The target, a HEPN AbiU2-like domain-containing protein from Pseudomonadota (possibly just one domain of it): MTLLTDSIRLAMEAQRFDDNDFCNTLARASIVSSVLYVEACANCCIDLLQLPAQFAAEVDRMSTAAKLDLFLHMKYKGRSIDRSRAEYQLYGELRKFRDAFVHPKAQKYDWLEWSEESSTATSPRFKATGLPRIPAFAYSEDALKALRSTHRFVGYFFRDLCRMRPTHVSTLLSSEDESPSMKGPSFPYWPRAIQWWLRKESVDMSYMRLGWL

The starting design, a 74-residue minibinder: GIFEFVKDLLNEFGLKFDDYDILLIALFIRKAIKRGRKTLLENNLRFIKEEFGLSDEEFEEFVKKIEEYIRENQ

Predicted starting complex, target first:
């Protein structure tokens, strides 16, 4: 859940800044955290299968999409992610953004090929997410696009394919020992301000529980 | 095995469950065995209390039976 929390809080913080280098830093971190959240979802699903340790180690090296397909195949005999769905295209573009973040040299050369005439440089954008192909052009609105895209894909996976109830999803994704509750109440829900912000920004988290009923 | 235990326990309490209830409870039992921490088990099983509307007493009994299984299978 840390990656999900980071993606949201970094997006909220990026909104406090004009489109400057610091806003871009926060936005890039938020988008990458969103992509890593999908990977964490896949790992939680694999944990649920309780595979023998040697097999689990082999599965751990698989791509995120392959892990999700393996879970579906084992749970629903032959079910897999429909790669023709818009939701899968959203995930594919998110992954490409993360990859471009890791390999900045290629981006710099592509950017230099565009003769800028004005003081305003631009980036080509992915068709489905609307994210810039060059991560250095990501700002607060792009972090929001990434959140919407991420949760639309994850929602498709858990709600439509896995048919998991929202309580089950939240329980699974909180299955790691991250609760510090000694004797006090554990808050299995997020602060109401974050829940309100997610609704305000049209980030659909309905595939999971963010708090009490 | 563990899945049969979980299924039998859910039936004993007269609960209407699905496969994900079984899989999640079994996951937390295995984590509790591996890590040896009772507090993690109670926190992880909160969804059972909430989803099925168990009283504090019913939930305590549910967790107690799981702890007995864990002791018997260590």
């Amino acid at each position: 859940m840390t990656l999900l929390t980071d993606s949201i809080r970094l997006a909220m913080e990026a909104q406090r800044f004009d489109d400057n280098d610091f806003c871009n830093t926060l936005a890039r971190a938020s988008i990458v955290s969103s992509v890593l959240y999908v990977e964490a979802c896949a790992n939680c699903c694999i944990d649920l299968l309780q595979l023998p340790a040697q097999f689990a180690a082999e599965v751990d090296r698989m791509s995120t999409a392959a892990k999700l397909d393996l879970f579906l195949h084992m749970k629903y005999k032959g079910r897999s992610i429909d790669r023709s769905r818009a939701e899968y295209q959203l995930y594919g573009e998110l992954r490409k953004f993360r990859d471009a973040f890791v390999h900045p040299k290629a981006q710099k050369y592509d950017w230099l090929e565009w003769s800028e005439e004005s003081s305003t440089a631009t980036s080509p954008r992915f068709k489905a997410t609307g994210l810039p192909r060059i991560p250095a052009f990501a700002y607060s609105e792009d972090a929001l696009k990434a959140l919407r895209s991420t949760h639309r894909f994850v929602g498709y996976f858990f709600r439509d394919l896995c048919r998991m109830r929202p309580t089950h999803v939240s329980t699974l994704l909180s299955s790691e020992d991250e609760s510090p509750s000694m004797k006090g109440p554990s808050f299995p829900y997020w602060p109401r301000a974050i829940q309100w912000w997610l609704r305000k920004e049209s980030v659909d988290m309905s595939y999971m529980r963010l708090g009490w009923l | 095995g563990i899945f049969e235990f979980v299924k039998d326990l859910l039936n004993e309490f007269g609960l209407k469950f699905d496969d994900y209830d079984i899989l999640l409870i079994a996951l937390f039992i295995r984590k509790a065995i591996k890590r040896g921490r009772k507090t993690l088990l109670e926190n992880n099983l909160r969804f059972i209390k909430e989803e099925f509307g168990l009283s504090d007493e019913e939930f305590e009994e549910f967790v107690k039976k799981i702890e007995e299984y864990i002791r018997e299978n260590q």

The site on the target had a largely nonpolar middle, formed by Leu48, His168, Thr171 and Leu172. Around it ran a polar rim, with positive Lys75 and Arg165 on one side and Asp47, Gln50 and the acidic stretch from Glu176 to Glu178 on the other. The binder laid its second helix across this surface, with its third helix alongside. All structures and binding outcomes here are computational predictions, and none has been checked by experiment.

The first design made the changes Arg30Thr + Leu40Asn + Asn43Thr. Binder Arg30 had hydrogen-bonded to target Gln50, while Leu40 and Asn43 only grazed the target's Asp177 and Ser181. The result was a large predicted loss. The complex could not be modelled reliably, so there were no new contacts to interpret. Arg30 had the most to lose, which makes it a plausible suspect.

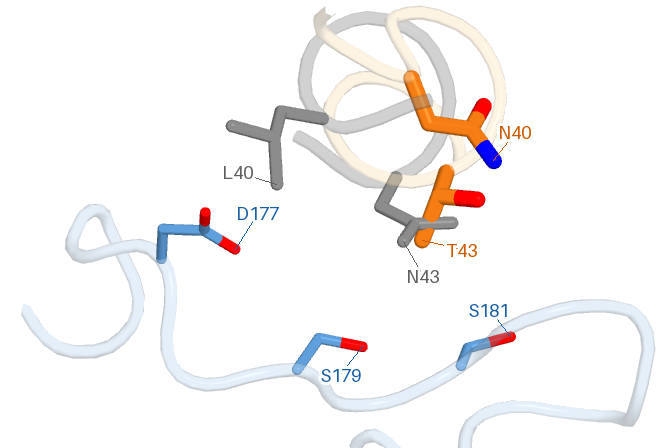
Asn43Thr and Leu40Asn laid onto the earlier pose, with old side chains in gray, new ones in orange, and target Asp177, Ser179 and Ser181 in blue. Dashes in these pictures mark polar contacts in a single prediction; the description keeps to bonds found in a majority of the models.

Asp21Pro + Glu51Gln replaced two binder acids that formed salt bridges with target Arg165 and hydrogen bonds with target His168 and Thr167, respectively. Computed binding went down sharply, again with no trustworthy pose. Removing negative charge beside the arginine probably hurt, and proline may also have disturbed the second helix.

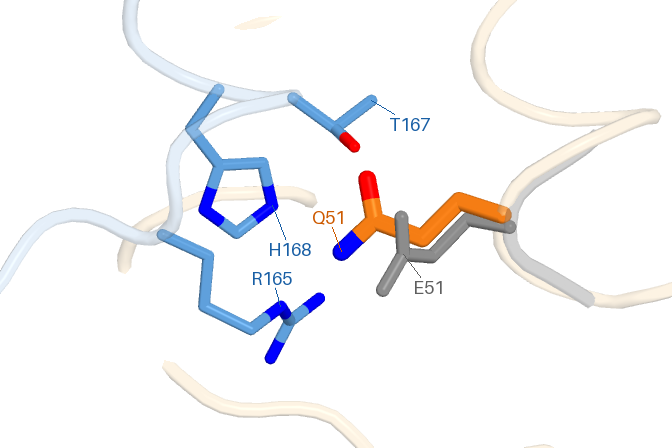
Glu51Gln laid onto the earlier pose, near target Arg165, Thr167 and His168.

Next came Tyr20Met + Asn43Gly. Binder Tyr20 had sat among target Leu48, Lys75, Cys162, Met164 and His168, hydrogen-bonding to the target's Tyr76 and Cys162 backbone, while Asn43 lay at the fringe. This design was predicted to bind more tightly and became the running best. Met20 kept contact with target Leu48, Met164 and His168, and Gly43 brushed target Ser186. A flexible nonpolar chain may fit this patch more easily than a ring, or glycine may have let the third helix settle closer. The contacts alone did not explain the gain.

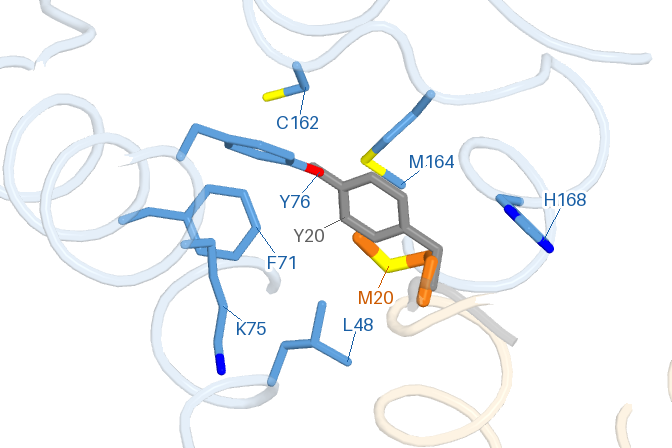
Tyr20Met among target Leu48, Lys75, Tyr76, Met164 and His168.

On that background, Phe3Glu + Leu23Asp + Phe28Leu changed three hydrophobic residues. Phe3 had rested on target Gln50, Leu23 on target Leu48 and Lys75, and Phe28 on target Thr171. The combination was predicted to be beneficial and was carried forward. In a shifted pose, Glu3 hydrogen-bonded to Gln50, Asp23 formed a salt bridge with Lys75, and Leu28 reached target Ser175 as well as Thr171. Binder Lys31 and Arg35 also gained contacts with Ser175. Giving polar rim residues polar partners likely helped, though no single change can take the credit.

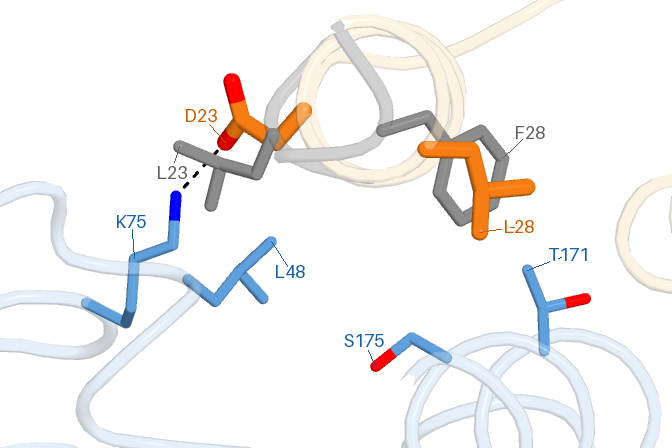
Leu23Asp and Phe28Leu with target Leu48, Lys75, Thr171 and Ser175.

Arg35Lys + Asn44Glu altered two binder side chains that held the target's backbone, Arg35 at Ser175 and Asn44 at Ser174. Arg35 also paired with target Glu176 and Glu178. A large predicted loss followed. The pose moved, and both new residues made only glancing contact. Lysine keeps the charge but lacks arginine's broad array of hydrogen-bond donors, and glutamate cannot donate to a backbone carbonyl, which may explain why both holds slipped.

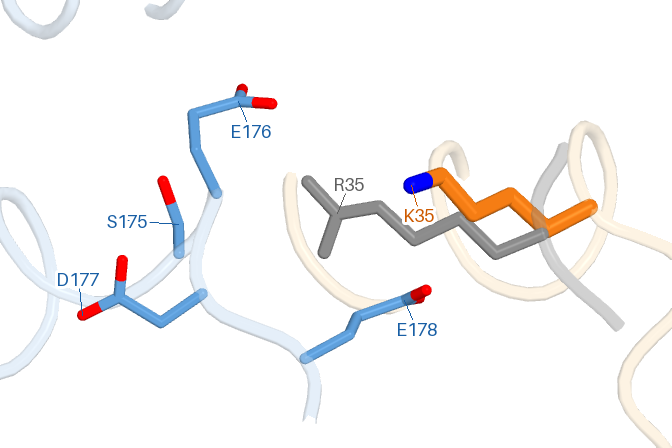
Arg35Lys beside target Ser175, Glu176, Asp177 and Glu178.

In Asp18Tyr + Leu24His + Glu50Trp, the outgoing acids had formed salt bridges with target Arg165 and Arg209, respectively, and Leu24 had nestled among target Leu48, His168, Thr171 and Leu172. The design was predicted to bind far more weakly than the running best. The binder shifted and both salt bridges vanished. His24 hydrogen-bonded to Thr171 but left both target leucines, probably a poor trade in the nonpolar middle of the site.

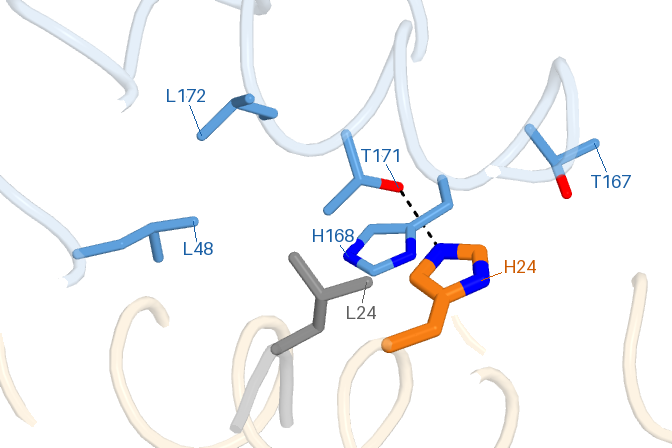
Leu24His among target Leu48, Thr167, His168, Thr171 and Leu172.

Leu27Glu + Arg35Lys revisited the arginine at the acidic stretch, along with a leucine that lay against target Asp47 and Leu48. Computed binding went down. Glu27 found a hydrogen bond to target Gln50 but put its charge close to Asp47, a likely source of repulsion. Lys35 kept a salt bridge to target Glu178 this time, yet still lacked the backbone hydrogen bond.

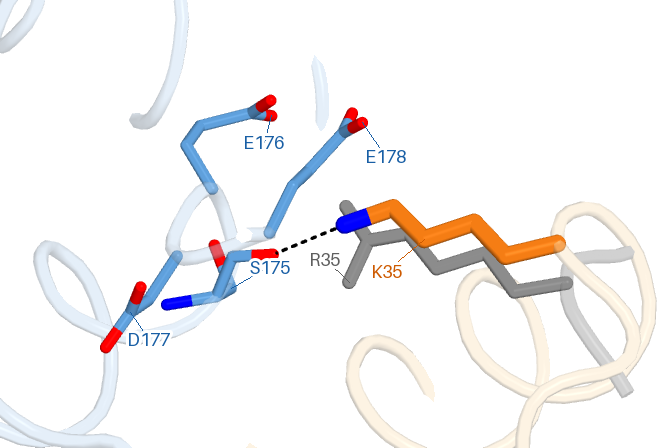
Arg35Lys with the target stretch from Ser175 to Glu178.

Met20Arg + Arg46Trp exchanged the methionine resting on target Leu48, Met164 and His168, and an arginine resting on target Tyr189. The pair was predicted to be strongly deleterious. Arg20 hydrogen-bonded to target Tyr76 but gave up the packing, and Trp46 found no lasting partner. Tyrosine and methionine had both covered this patch, so a charged residue at position 20 seems a poor match.

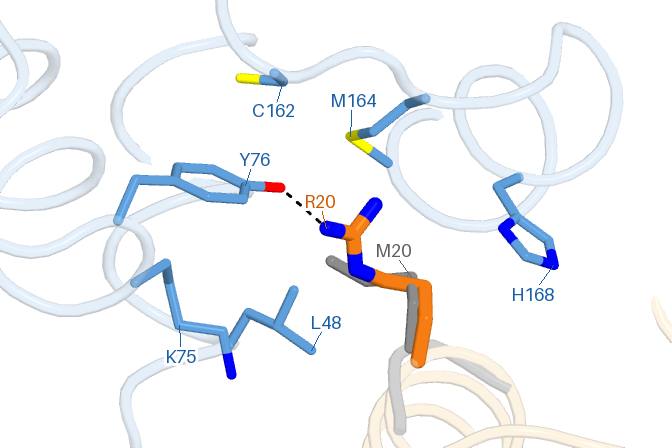
Met20Arg near target Leu48, Lys75, Tyr76, Met164 and His168.

Arg30Pro + Arg46Met removed the binder arginines that touched target Gln50 and Tyr189. This brought a predicted loss. Neither replacement held on to the target, and binder Glu3 lost its own hydrogen bond to Gln50. Proline, which has no backbone NH, may have strained the helix as well.

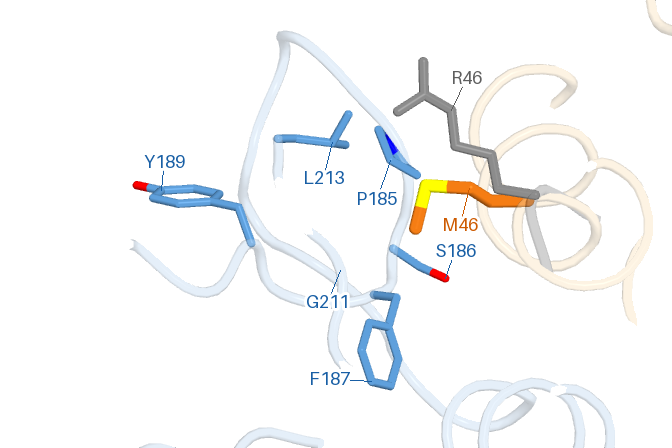
Arg46Met near target Ser186, Phe187, Tyr189 and Leu213.

Leu24Gln + Phe47Gln changed the binder's central leucine and the ring that lay against target Thr167, Ser170, Tyr189 and Arg209. Computed binding fell steeply. Gln24 hydrogen-bonded to the backbone of target His168, and Gln47 to target Ser174, but these bonds apparently could not repay the lost hydrophobic packing. Like histidine before it, glutamine at position 24 lost touch with target Leu48 and Leu172.

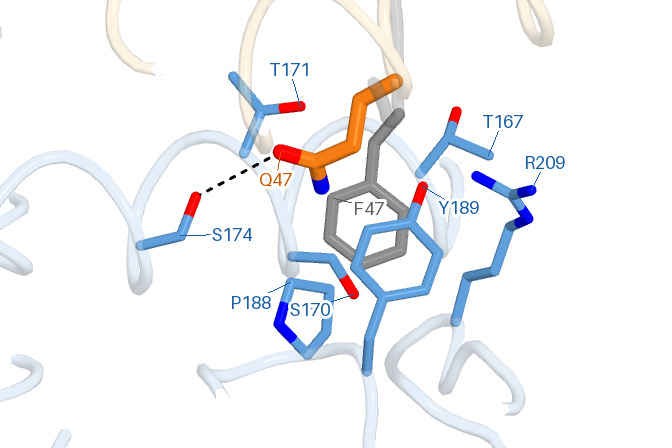
Phe47Gln among target Thr167, Ser170, Ser174, Pro188, Tyr189 and Arg209.

The next design was Asp18Val + Leu28Asn + Lys31Tyr. Asp18 had paired with target Arg165, Leu28 had leaned on target Thr171 and Ser175, and Lys31 had bridged target Asp47 and Glu176. It was predicted to bind more weakly. Tyr31 still hydrogen-bonded to both acids, but Asn28 left Thr171, and Arg165 lost its salt bridges to both binder positions 18 and 21. Weaker charge pairing on both sides of the site is a likely cause.

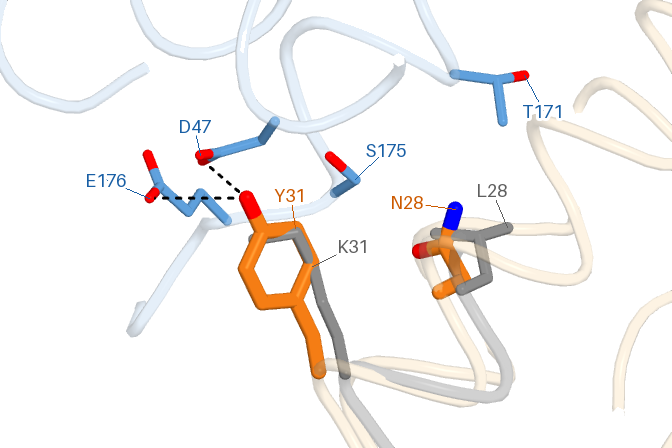
Lys31Tyr and Leu28Asn with target Asp47, Thr171, Ser175 and Glu176.

Arg35Met + Arg37Gln + Arg46Gln replaced three binder arginines: the first engaged the target's acidic stretch, the second skimmed target Glu178, and the third lay on target Tyr189. The set was predicted to be deleterious. Met35 and Gln37 scarcely reached the target, while Gln46 moved onto target Phe187. Losing Arg35's salt bridges and backbone hydrogen bond probably contributed.

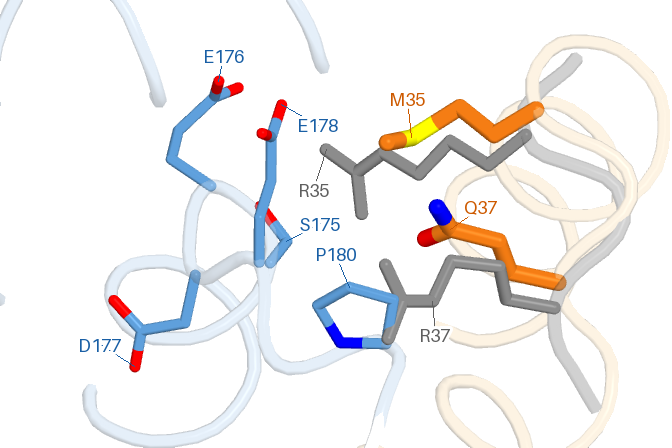
Arg35Met and Arg37Gln near target Ser175, Glu176, Glu178 and Pro180.

Leu28Pro + Arg35Tyr changed the leucine on target Thr171 and Ser175 together with that same Arg35. The predicted loss was large. Neither new residue kept a stable contact, and binder Leu27 and Lys31 lost some packing too, as might be expected if a mid-helix proline distorted the binding face.

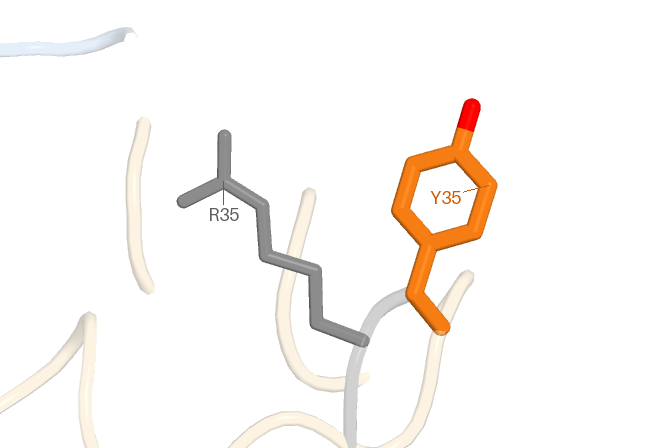
Arg35Tyr, with the old binder laid onto the new pose and no target residue near enough to draw.

Leu41Thr + Asn44Gln involved a binder loop residue with no regular partner and the asparagine bonded to the backbone of target Ser174. Computed binding went up, making this the running best. Gln44 kept that hydrogen bond, and Thr41 lightly touched target Asp177 and Ser186. Nearby, binder Arg46 gained a hydrogen bond to the backbone of target Trp212, and the backbone of binder Phe47 gained one to target Tyr189, although binder Glu50 lost its salt bridge to target Arg209. The benefit may therefore have been indirect, through better seating of the third helix.

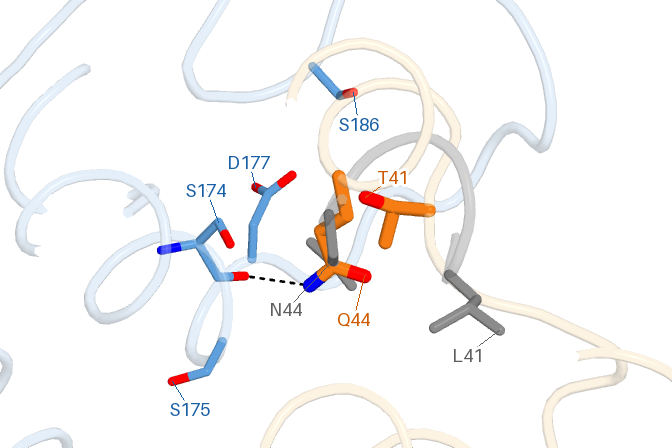
Asn44Gln and Leu41Thr with target Ser174, Ser175, Asp177 and Ser186.

Asp21Ala + Gly43Ser + Glu58Arg followed. Asp21 had engaged target Arg165 and His168, the Gly43 backbone had hydrogen-bonded to target Ser186, and Glu58 had no consistent contact. The outcome was a predicted loss. Ala21 and Ser43 made only faint contacts, Arg58 made no steady one, and binder Arg46 lost its hydrogen bonds to target Tyr189 and Trp212. Binder Glu51 took over pairing with Arg165, apparently without making up the difference. Serine may have crowded a close approach that glycine allowed.

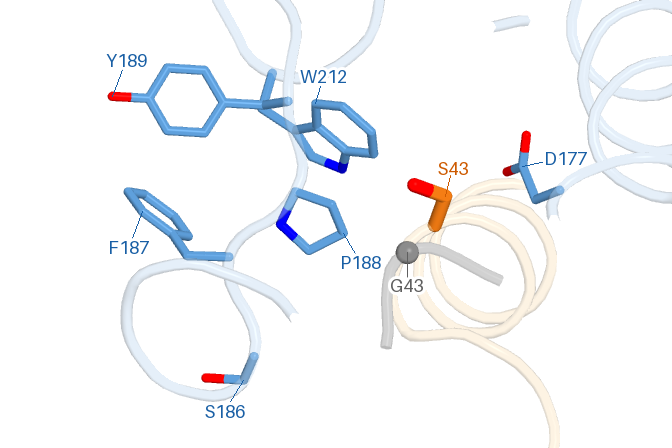
Gly43Ser near target Asp177, Ser186, Pro188, Tyr189 and Trp212.

The best design overall carried Phe3Glu + Tyr20Met + Leu23Asp + Phe28Leu + Leu41Thr + Asn43Gly + Asn44Gln. It had a confidently modelled interface and showed a large predicted gain over the start.

Its sequence: GIEEFVKDLLNEFGLKFDDMDIDLIALLIRKAIKRGRKTLTEGQLRFIKEEFGLSDEEFEEFVKKIEEYIRENQ

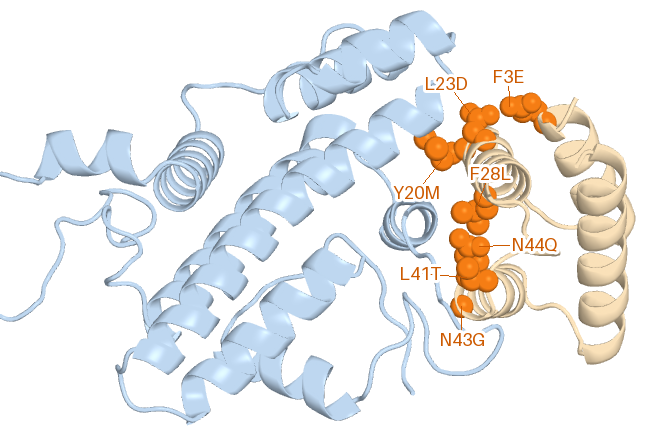
The whole final complex, with the target in pale blue, the binder in pale orange and side chains that differ from the start as orange spheres.

Because changes always came in groups, the lessons for single positions are inferences. The predictions favor a hydrophobic center on the binder: Leu24 against target Leu48 and Leu172, flanked by Met20, Leu27 and Leu28, with Phe47 against target Tyr189 and its neighbors. Around it they favor matched charges, with binder Asp18 and Asp21 facing target Arg165, Asp23 facing target Lys75, Lys31 between target Asp47 and Glu176, and Arg35 reaching the target's Glu178 and Ser175 backbone. Binder Glu3 and Arg30 supply hydrogen bonds to target Gln50, while the third helix did best with glycine at 43, an amide at 44 and arginine at 46. The predictions argue against prolines in the second helix, polar or charged replacements in the hydrophobic center, an acid next to target Asp47, and giving up Arg35, even for lysine.